Scientist: The target is a short chain dehydrogenase-like proteobacteria domain-containing protein from Erythrobacter: MTLAQYHVSDLPEGPLQASAVFFAGHLDAVREAMGKGDLVIVLPPAGPDHTDWRQSLARDLARDAAPTRVNVIGAGDETQCRALIGYLAGAKGVTGHYAQTHD

The starting nanobody, numbered sequentially along its chain, is: DVQLVESGGGLVQAGGSLRVSCAASGRTSKIIFVGWFRQAPGKEREFVAAIFVSTNLMYYADSVKGRFTISRDSAKNTVYLQMNSLKPEDTAVYYCAASAKNVIYGAEQEEGYDYWGQGTQVTVSS

Computed backbone of the complex, before any changes:
């Protein structure tokens, strides 16, 4: 139950614009949250053209946060997303992953 | 700031349906998620359901899953709770709550919510 969740409301549809908005608007708050414990970042669902920046984000944050765990989810399907968050809460050593849940 | 007003409460017979509404006004663009809580007389307030406005992630308490549906009309800044197959134990004051927090530990926890409505009474007769 203790895994913190960082929820991002809106991001632009283009991957360059979405990543720019994330880094400008959310990076500082995410780093503050990582300082308090393990974190999962929940992003809006996105197409495969977002995979590269989202996967790199997860890996870079996890490296910066170690030994604190940081993972990233694209929130497509509600049931799958909740199940994945539940899994991550108990998964020691699972860090730096990006997964997109599907509708 | 943000104001929440619940409506749609009332008296309904067991097995019936009712929809309660939560209208948000003010600086609503900062709202990250909206939840419903309820409090029966003599009991602690408990989580019912929540919806995240951007992702449409929805969470339900086990006691209402399959019977209640949360939904949102973004154009009206309104969140609905459709309550079907109502039971006398669903009788409570239903509170709408909203959060501007990006960081939460679970949508079911009251401390994650920044704004609260006044509540609307739902009474289910046997």
């Amino acid at each position: 139950m203790t895994l913190a969740q960082y929820h991002v409301s809106d991001l632009p549809e283009g991957p360059l614009q979405a990543s720019a908005v994330f880094f400008a608007g959310h990076l500082d708050a995410v780093r503050e949250a990582m300082g308090k414990g393990d974190l999962v970042i929940v992003l809006p669902p996105a197409g495969p053209d977002h995979t590269d920046w989202r996967q790199s984000l997860a890996r870079d944050l996890a490296r910066d946060a170690a030994p604190t765990r940081v993972n990233v989810i694209g929130a497509g399907d509600e049931t799958q997303c909740r199940a994945l968050i539940g899994y991550l809460a108990g998964a020691k050593g699972v860090t730096g992953h990006y997964a997109q849940t599907h509708d | 700031d943000v104001q929440l007003v619940e409506s749609g409460g009332g008296l309904v017979q067991a097995g019936g349906s009712l929809r309660v509404s939560c209208a948000a006004s003010g600086r609503t663009s900062k709202i990250i998620f909206v939840g419903w809580f309820r409090q029966a007389p003599g009991k602690e307030r408990e989580f019912v359901a929540a919806i995240f406005v951007s992702t449409n992630l929805m969470y339900y308490a086990d006691s209402v899953k399959g019977r209640f549906t949360i939904s949102r009309d973004s154009a009206k800044n309104t969140v609905y709770l459709q309550m079907n197959s109502l039971k006398p134990e669903d009788t409570a004051v239903y509170y709408c709550a909203a959060s501007a927090k990006n960081v939460i530990y679970g949508a079911e926890q009251e401390e994650g919510y920044d704004y609260w409505g006044q509540g609307t009474q739902v009474t289910v007769s046997s």

Colleague: All structures and binding effects here are computed estimates, not measurements.

Scientist: Any binding benefit from Gly106→Leu in the binder's CDR3?

Colleague: None, it's a predicted liability. Glycine makes no steady target contact, and with leucine the complex can't be modelled reliably. The loop may lack room for that side chain.

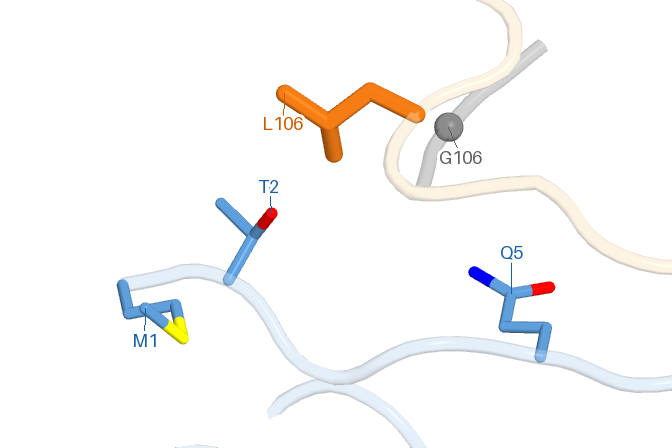
Gly106→Leu near target Met1, Thr2 and Gln5, with the old side chain gray, the new orange and target residues blue. Dashes in these pictures mark polar contacts in a single prediction; the description keeps to bonds found in a majority of the models.

Scientist: What would you expect from Ile31→Val in CDR1 with Asn102→Arg and Tyr105→Asn in CDR3?

Colleague: Expect much weaker binding, with no dependable pose. Binder Ile31 has no steady contact, but Tyr105 rests on target Ala4, and Asn102 lies against target Tyr6 and hydrogen-bonds to the backbone of His7. Arginine may be too long for that arrangement, though the blame can't be divided.

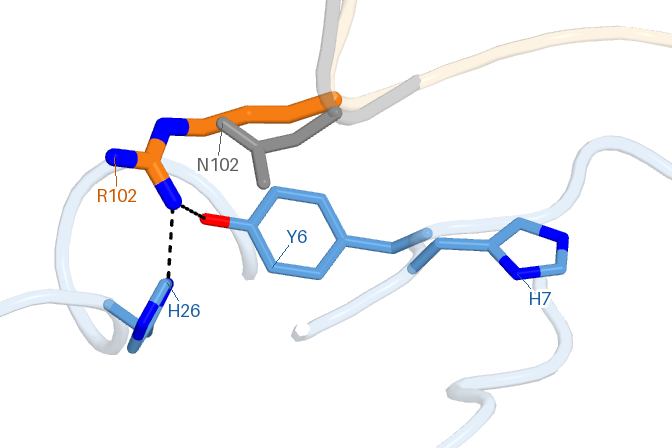
Asn102→Arg beside target Tyr6, His7 and His26.

Scientist: Does Tyr105→Met alone make the binder bind better?

Colleague: No, predicted binding stays about the same. Methionine keeps the contact with target Ala4 and adds Thr2, so a flexible hydrophobic chain seems able to replace the ring. The starting design remains the current lead.

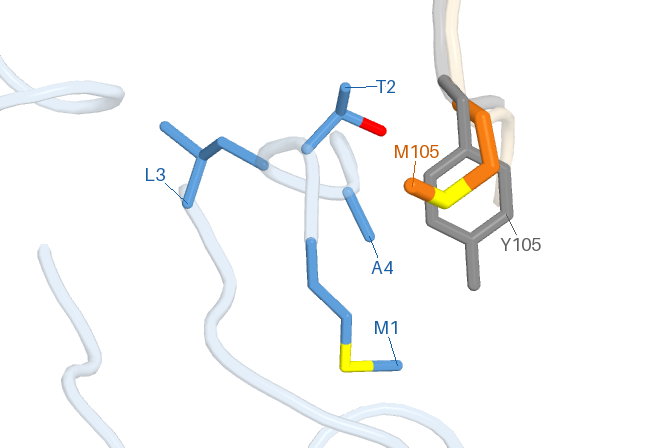
Tyr105→Met beside target Thr2, Leu3 and Ala4.

Scientist: Say we introduce Leu57→Phe in CDR2. What happens to binding?

Colleague: Predicted binding drops sharply. Leucine nestles against Glu78 and Cys81 on a target helix, while phenylalanine yields no trustworthy placement. A larger, rigid ring probably fits that surface poorly.

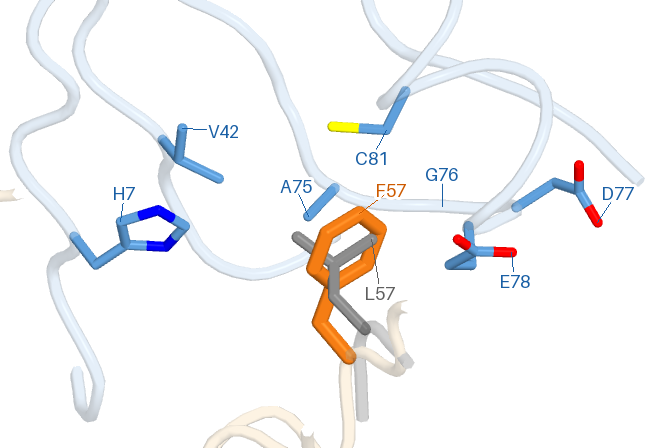
Leu57→Phe near target Ala75, Glu78 and Cys81.

Scientist: Is Val103→Phe in CDR3 a gain-of-affinity swap?

Colleague: Yes, predicted affinity improves greatly. Valine touches target Tyr6, whereas phenylalanine reaches target Ala4, Ala33, Lys36 and Leu39. The ring plausibly fills a hydrophobic patch between helix and strands, bordered by the lysine's carbon chain. An unfavorable approach of binder Lys65 to target Arg82, both positive, also disappears. This variant becomes the current lead.

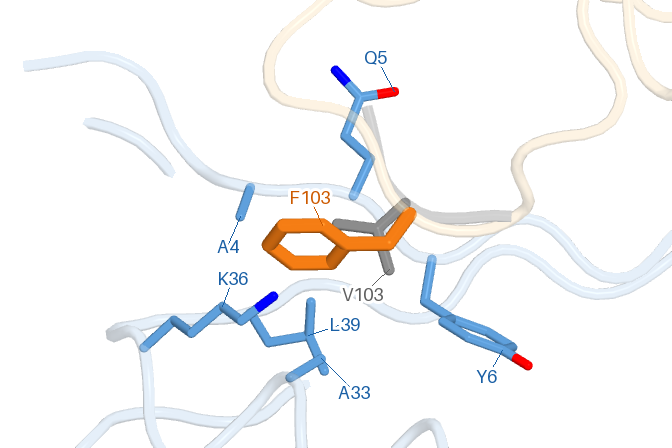
Val103→Phe among target Ala4, Tyr6, Ala33, Lys36 and Leu39.

Scientist: Any benefit from adding Thr55→Val in CDR2 with Gly106→Asp and Asp114→Asn in CDR3?

Colleague: None, the modelled penalty is large. Val55 keeps threonine's contact with target Ala75 and adds Val42, while neither CDR3 position steadily touches the target, before or after. Binder Asn56 picks up target Glu78, but binder Leu57 loses it, and binder Tyr59 leaves target Arg82. That shift of CDR2 on the helix may be the cost.

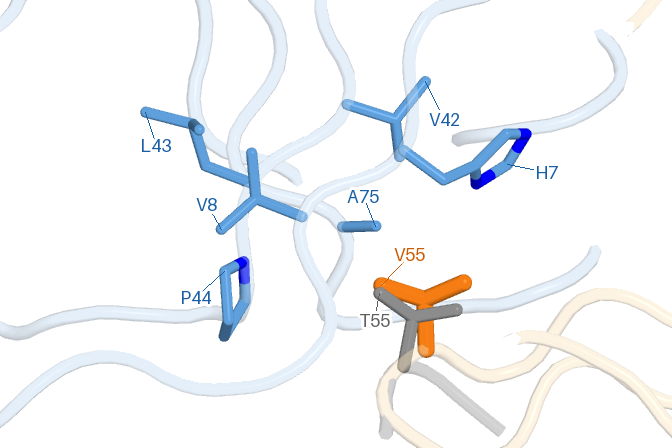
Thr55→Val near target Val42, Pro44 and Ala75.

Scientist: What would you expect from Tyr105→Pro?

Colleague: Expect far weaker binding. Tyrosine covers target Ala4, and with proline no convincing complex emerges. Proline offers little reach and restricts the backbone right beside binder Ile104, which hydrogen-bonds to target Gln5. Either could matter.

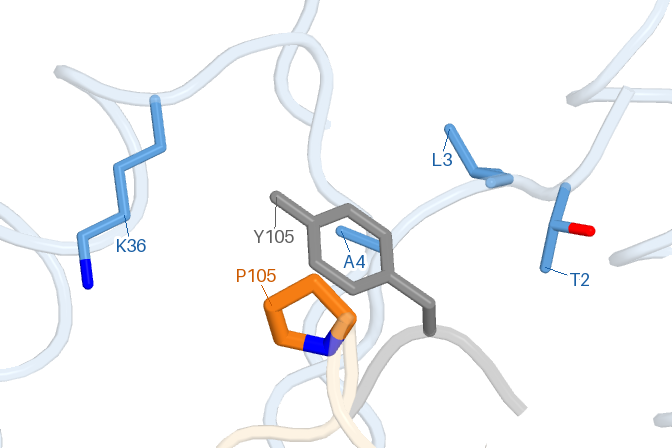
Tyr105→Pro near target Thr2, Leu3, Ala4 and Lys36.

Scientist: Does Thr55→Val help on its own?

Colleague: No, it's predicted to bind much worse, so this swap alone could account for the earlier triple's decline. Valine still meets target Ala75 and now Pro44 too, so the contacts don't explain it. The two side chains are similar in shape, which suggests threonine's hydroxyl matters, perhaps by staying solvated or supporting the loop.

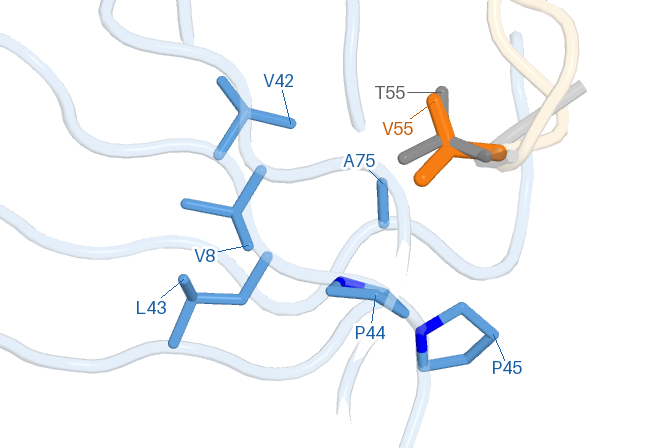
Thr55→Val near target Val42, Pro44 and Ala75.

Scientist: And if we introduce Phe103→Asp?

Colleague: Computed binding falls steeply, and the pose becomes uncertain. A short, charged side chain replaces the ring lying against target Ala4, Ala33, Lys36 and Leu39. Aspartate could in principle pair with that lysine, but the patch appears to need nonpolar bulk.

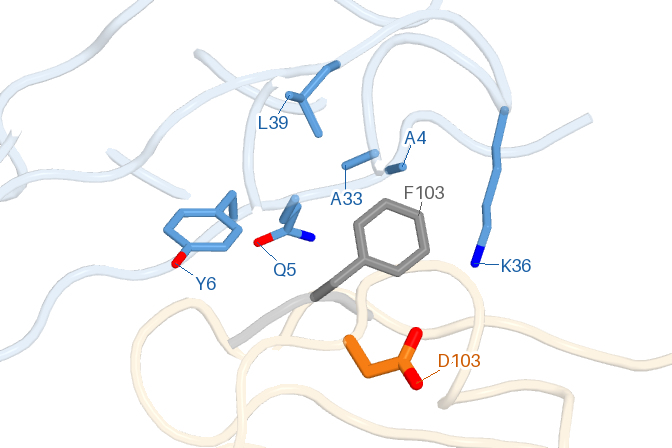
Phe103→Asp among target Ala4, Ala33, Lys36 and Leu39.

Scientist: Is Phe33→Tyr in CDR1, with Ala107→Val and Glu108→Leu in CDR3, a gain in affinity?

Colleague: No, it greatly reduces predicted affinity. None of these binder positions steadily contacts the target in the current lead, and the variant has no reliable pose, so contacts offer no explanation. The loops' own shape may be disturbed.

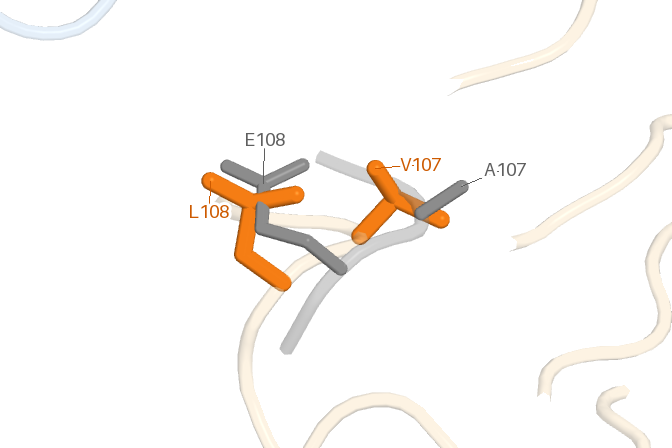
Glu108→Leu and Ala107→Val, with no target residue close enough to draw.

Scientist: Any benefit from combining Phe52→Ser and Thr55→Val in CDR2 with Phe103→Asp?

Colleague: None, it's a heavy predicted liability, and the binder can't be placed with confidence. Serine removes the ring resting on target His7. The other swaps are each very costly alone, so this says little about position 52.

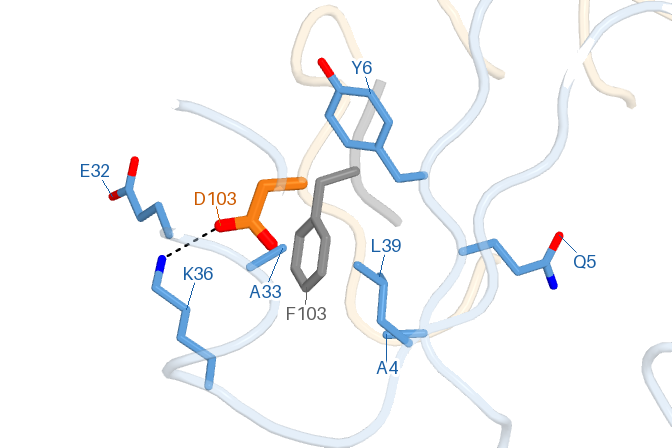
Phe103→Asp near target Ala4, Ala33, Lys36 and Leu39.

Scientist: What would you expect from Ser54→Val and Thr55→Ala in CDR2 with Asn102→Tyr?

Colleague: Expect much weaker binding, with the pose unresolved. In the current lead, these binder residues meet target Ser9, Ala75, and Tyr6 with His7, respectively. The swaps remove CDR2 hydroxyls and the amide that bonds to the His7 backbone. Small polar residues may suit these spots, but no swap is isolated.

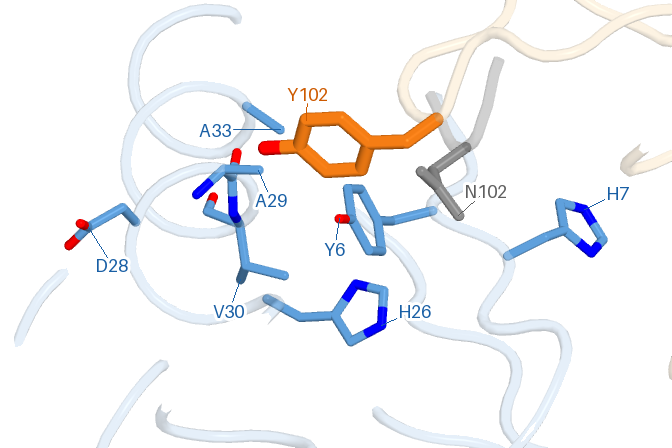
Asn102→Tyr, with the variant laid onto the earlier design's pose, near target Tyr6, His7 and His26.

Scientist: Do Gly106→Asp, Ala107→Val and Gly112→Asn, all in CDR3, make it bind better?

Colleague: Yes, predicted binding goes up. None of these positions has a steady target contact, before or after, so any effect looks indirect. Replacing glycines might steady the loop, although leucine at 106 fared worse, so the replacement would have to fit. No single swap gets the credit, and all three join Phe103 in the current lead.

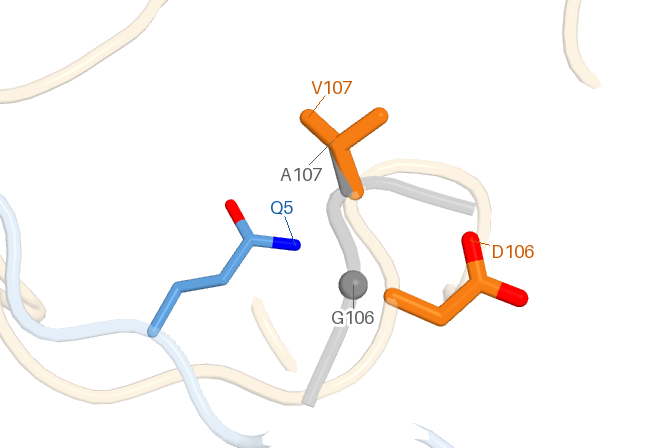
Gly106→Asp and Ala107→Val near target Gln5.

Scientist: Say we introduce Phe33→Tyr, Tyr105→Pro and Glu108→Leu. What happens?

Colleague: Modelled binding decreases a lot. Pro105 only grazes target Thr2, Leu3 and Ala4, where tyrosine lay against Ala4, and binder Tyr33 stays off the target. Binder Leu108 and Tyr59 now reach target Thr2, Leu57 meets target Arg82, and Met58's backbone bonds to target Glu78. These additions may reflect a shifted fit more than a tighter one.

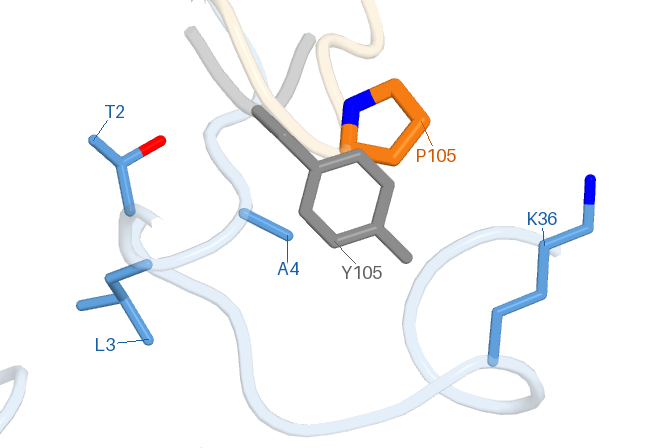
Tyr105→Pro near target Thr2, Leu3, Ala4 and Lys36.

Scientist: Is Phe33→Tyr alone a gain-of-affinity swap?

Colleague: No, it reduces predicted affinity. Neither ring makes steady target contact, so the cause isn't visible at the interface. The added hydroxyl might disturb packing among the binder's loops.

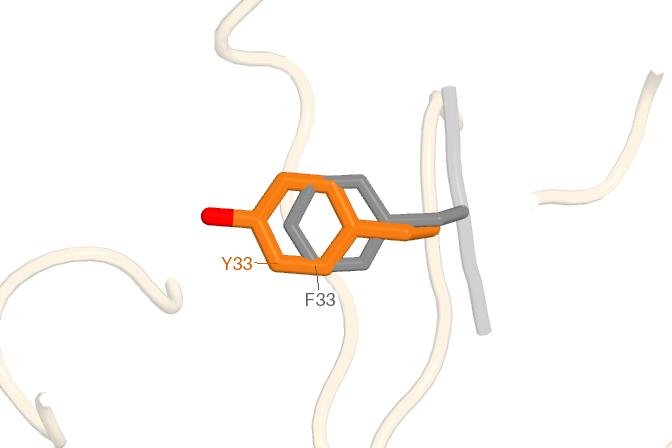
Phe33→Tyr, with no target residue close enough to draw.

Scientist: Any benefit from Val34→Met in CDR1 with Phe52→Ala and Tyr105→Gly?

Colleague: None, the predicted loss is large. Position 34 stays off the target. Ala52 merely brushes target His7, and Gly105 skims target Thr2, Leu3 and Ala4. Binder Phe33 now meets His7 while Ile104 loses it. On the target helix, binder Leu57 moves from Glu78 to Arg82, and Met58's backbone bond moves the opposite way. Removing both rings probably leaves gaps, though the swaps can't be separated.

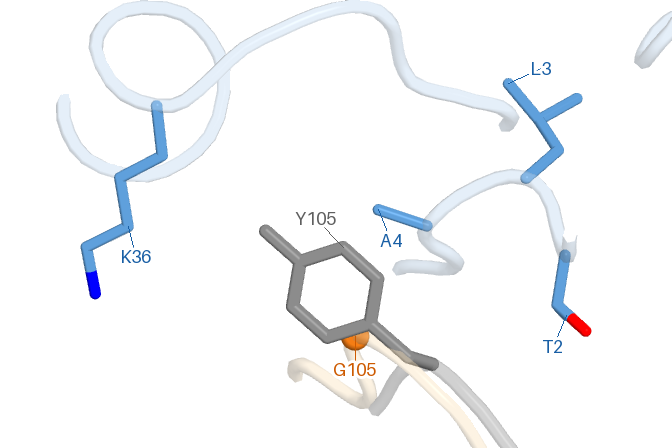
Tyr105→Gly near target Thr2, Leu3, Ala4 and Lys36.

Scientist: What would you expect from Tyr105→Pro alone on the current lead?

Colleague: Expect weaker binding, though the drop is smaller than on the earlier lead. Proline makes only glancing contact with target Thr2, Leu3 and Ala4. Binder Leu57 trades target Glu78 for Arg82, Met58's backbone bonds to Glu78, and Tyr59 hydrogen-bonds to target Gln5. Those changes apparently don't make up for losing the tyrosine.

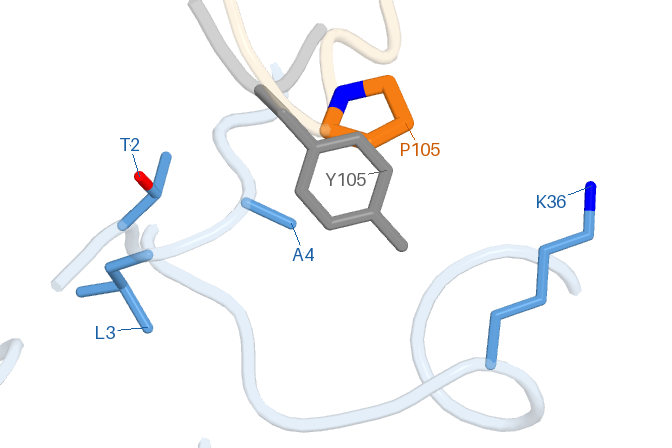
Tyr105→Pro beside target Thr2, Leu3, Ala4 and Lys36.

Scientist: Which design comes out best overall?

Colleague: The one carrying Val103→Phe, Gly106→Asp, Ala107→Val and Gly112→Asn. It has a confidently modelled interface and is predicted to bind far better than the start: DVQLVESGGGLVQAGGSLRVSCAASGRTSKIIFVGWFRQAPGKEREFVAAIFVSTNLMYYADSVKGRFTISRDSAKNTVYLQMNSLKPEDTAVYYCAASAKNFIYDVEQEENYDYWGQGTQVTVSS

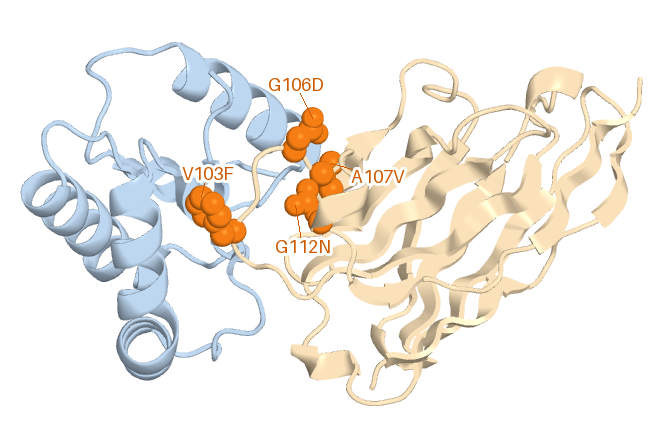
The whole final complex, with the target pale blue, the binder pale orange and side chains that differ from the start as orange spheres.

Scientist: So what does this target want from a binder?

Colleague: The predictions favor a CDR3 that pairs backbone to backbone with the target's N-terminal strand, binder Asn102 with His7 and Ile104 with Gln5. The clearest gain is a large hydrophobic ring at binder 103, against target Ala4, Ala33, Lys36 and Leu39. Position 105 favors enough side chain to cover target Ala4, with tyrosine and methionine comparable.

In CDR2, they favor threonine at 55 beside target Ala75 and leucine at 57 against target Glu78 and Cys81. Binder Phe52 on target His7, Ser54 on Ser9, and Met58 and Tyr59 at Arg82 complete the interface, though none is varied alone.

The predictions argue against aspartate at binder 103, proline at 105, leucine at 106, valine at 55, phenylalanine at 57 and tyrosine at 33. Loop positions that don't touch the target can shift predicted binding either way, and added contacts alone don't signal a better design.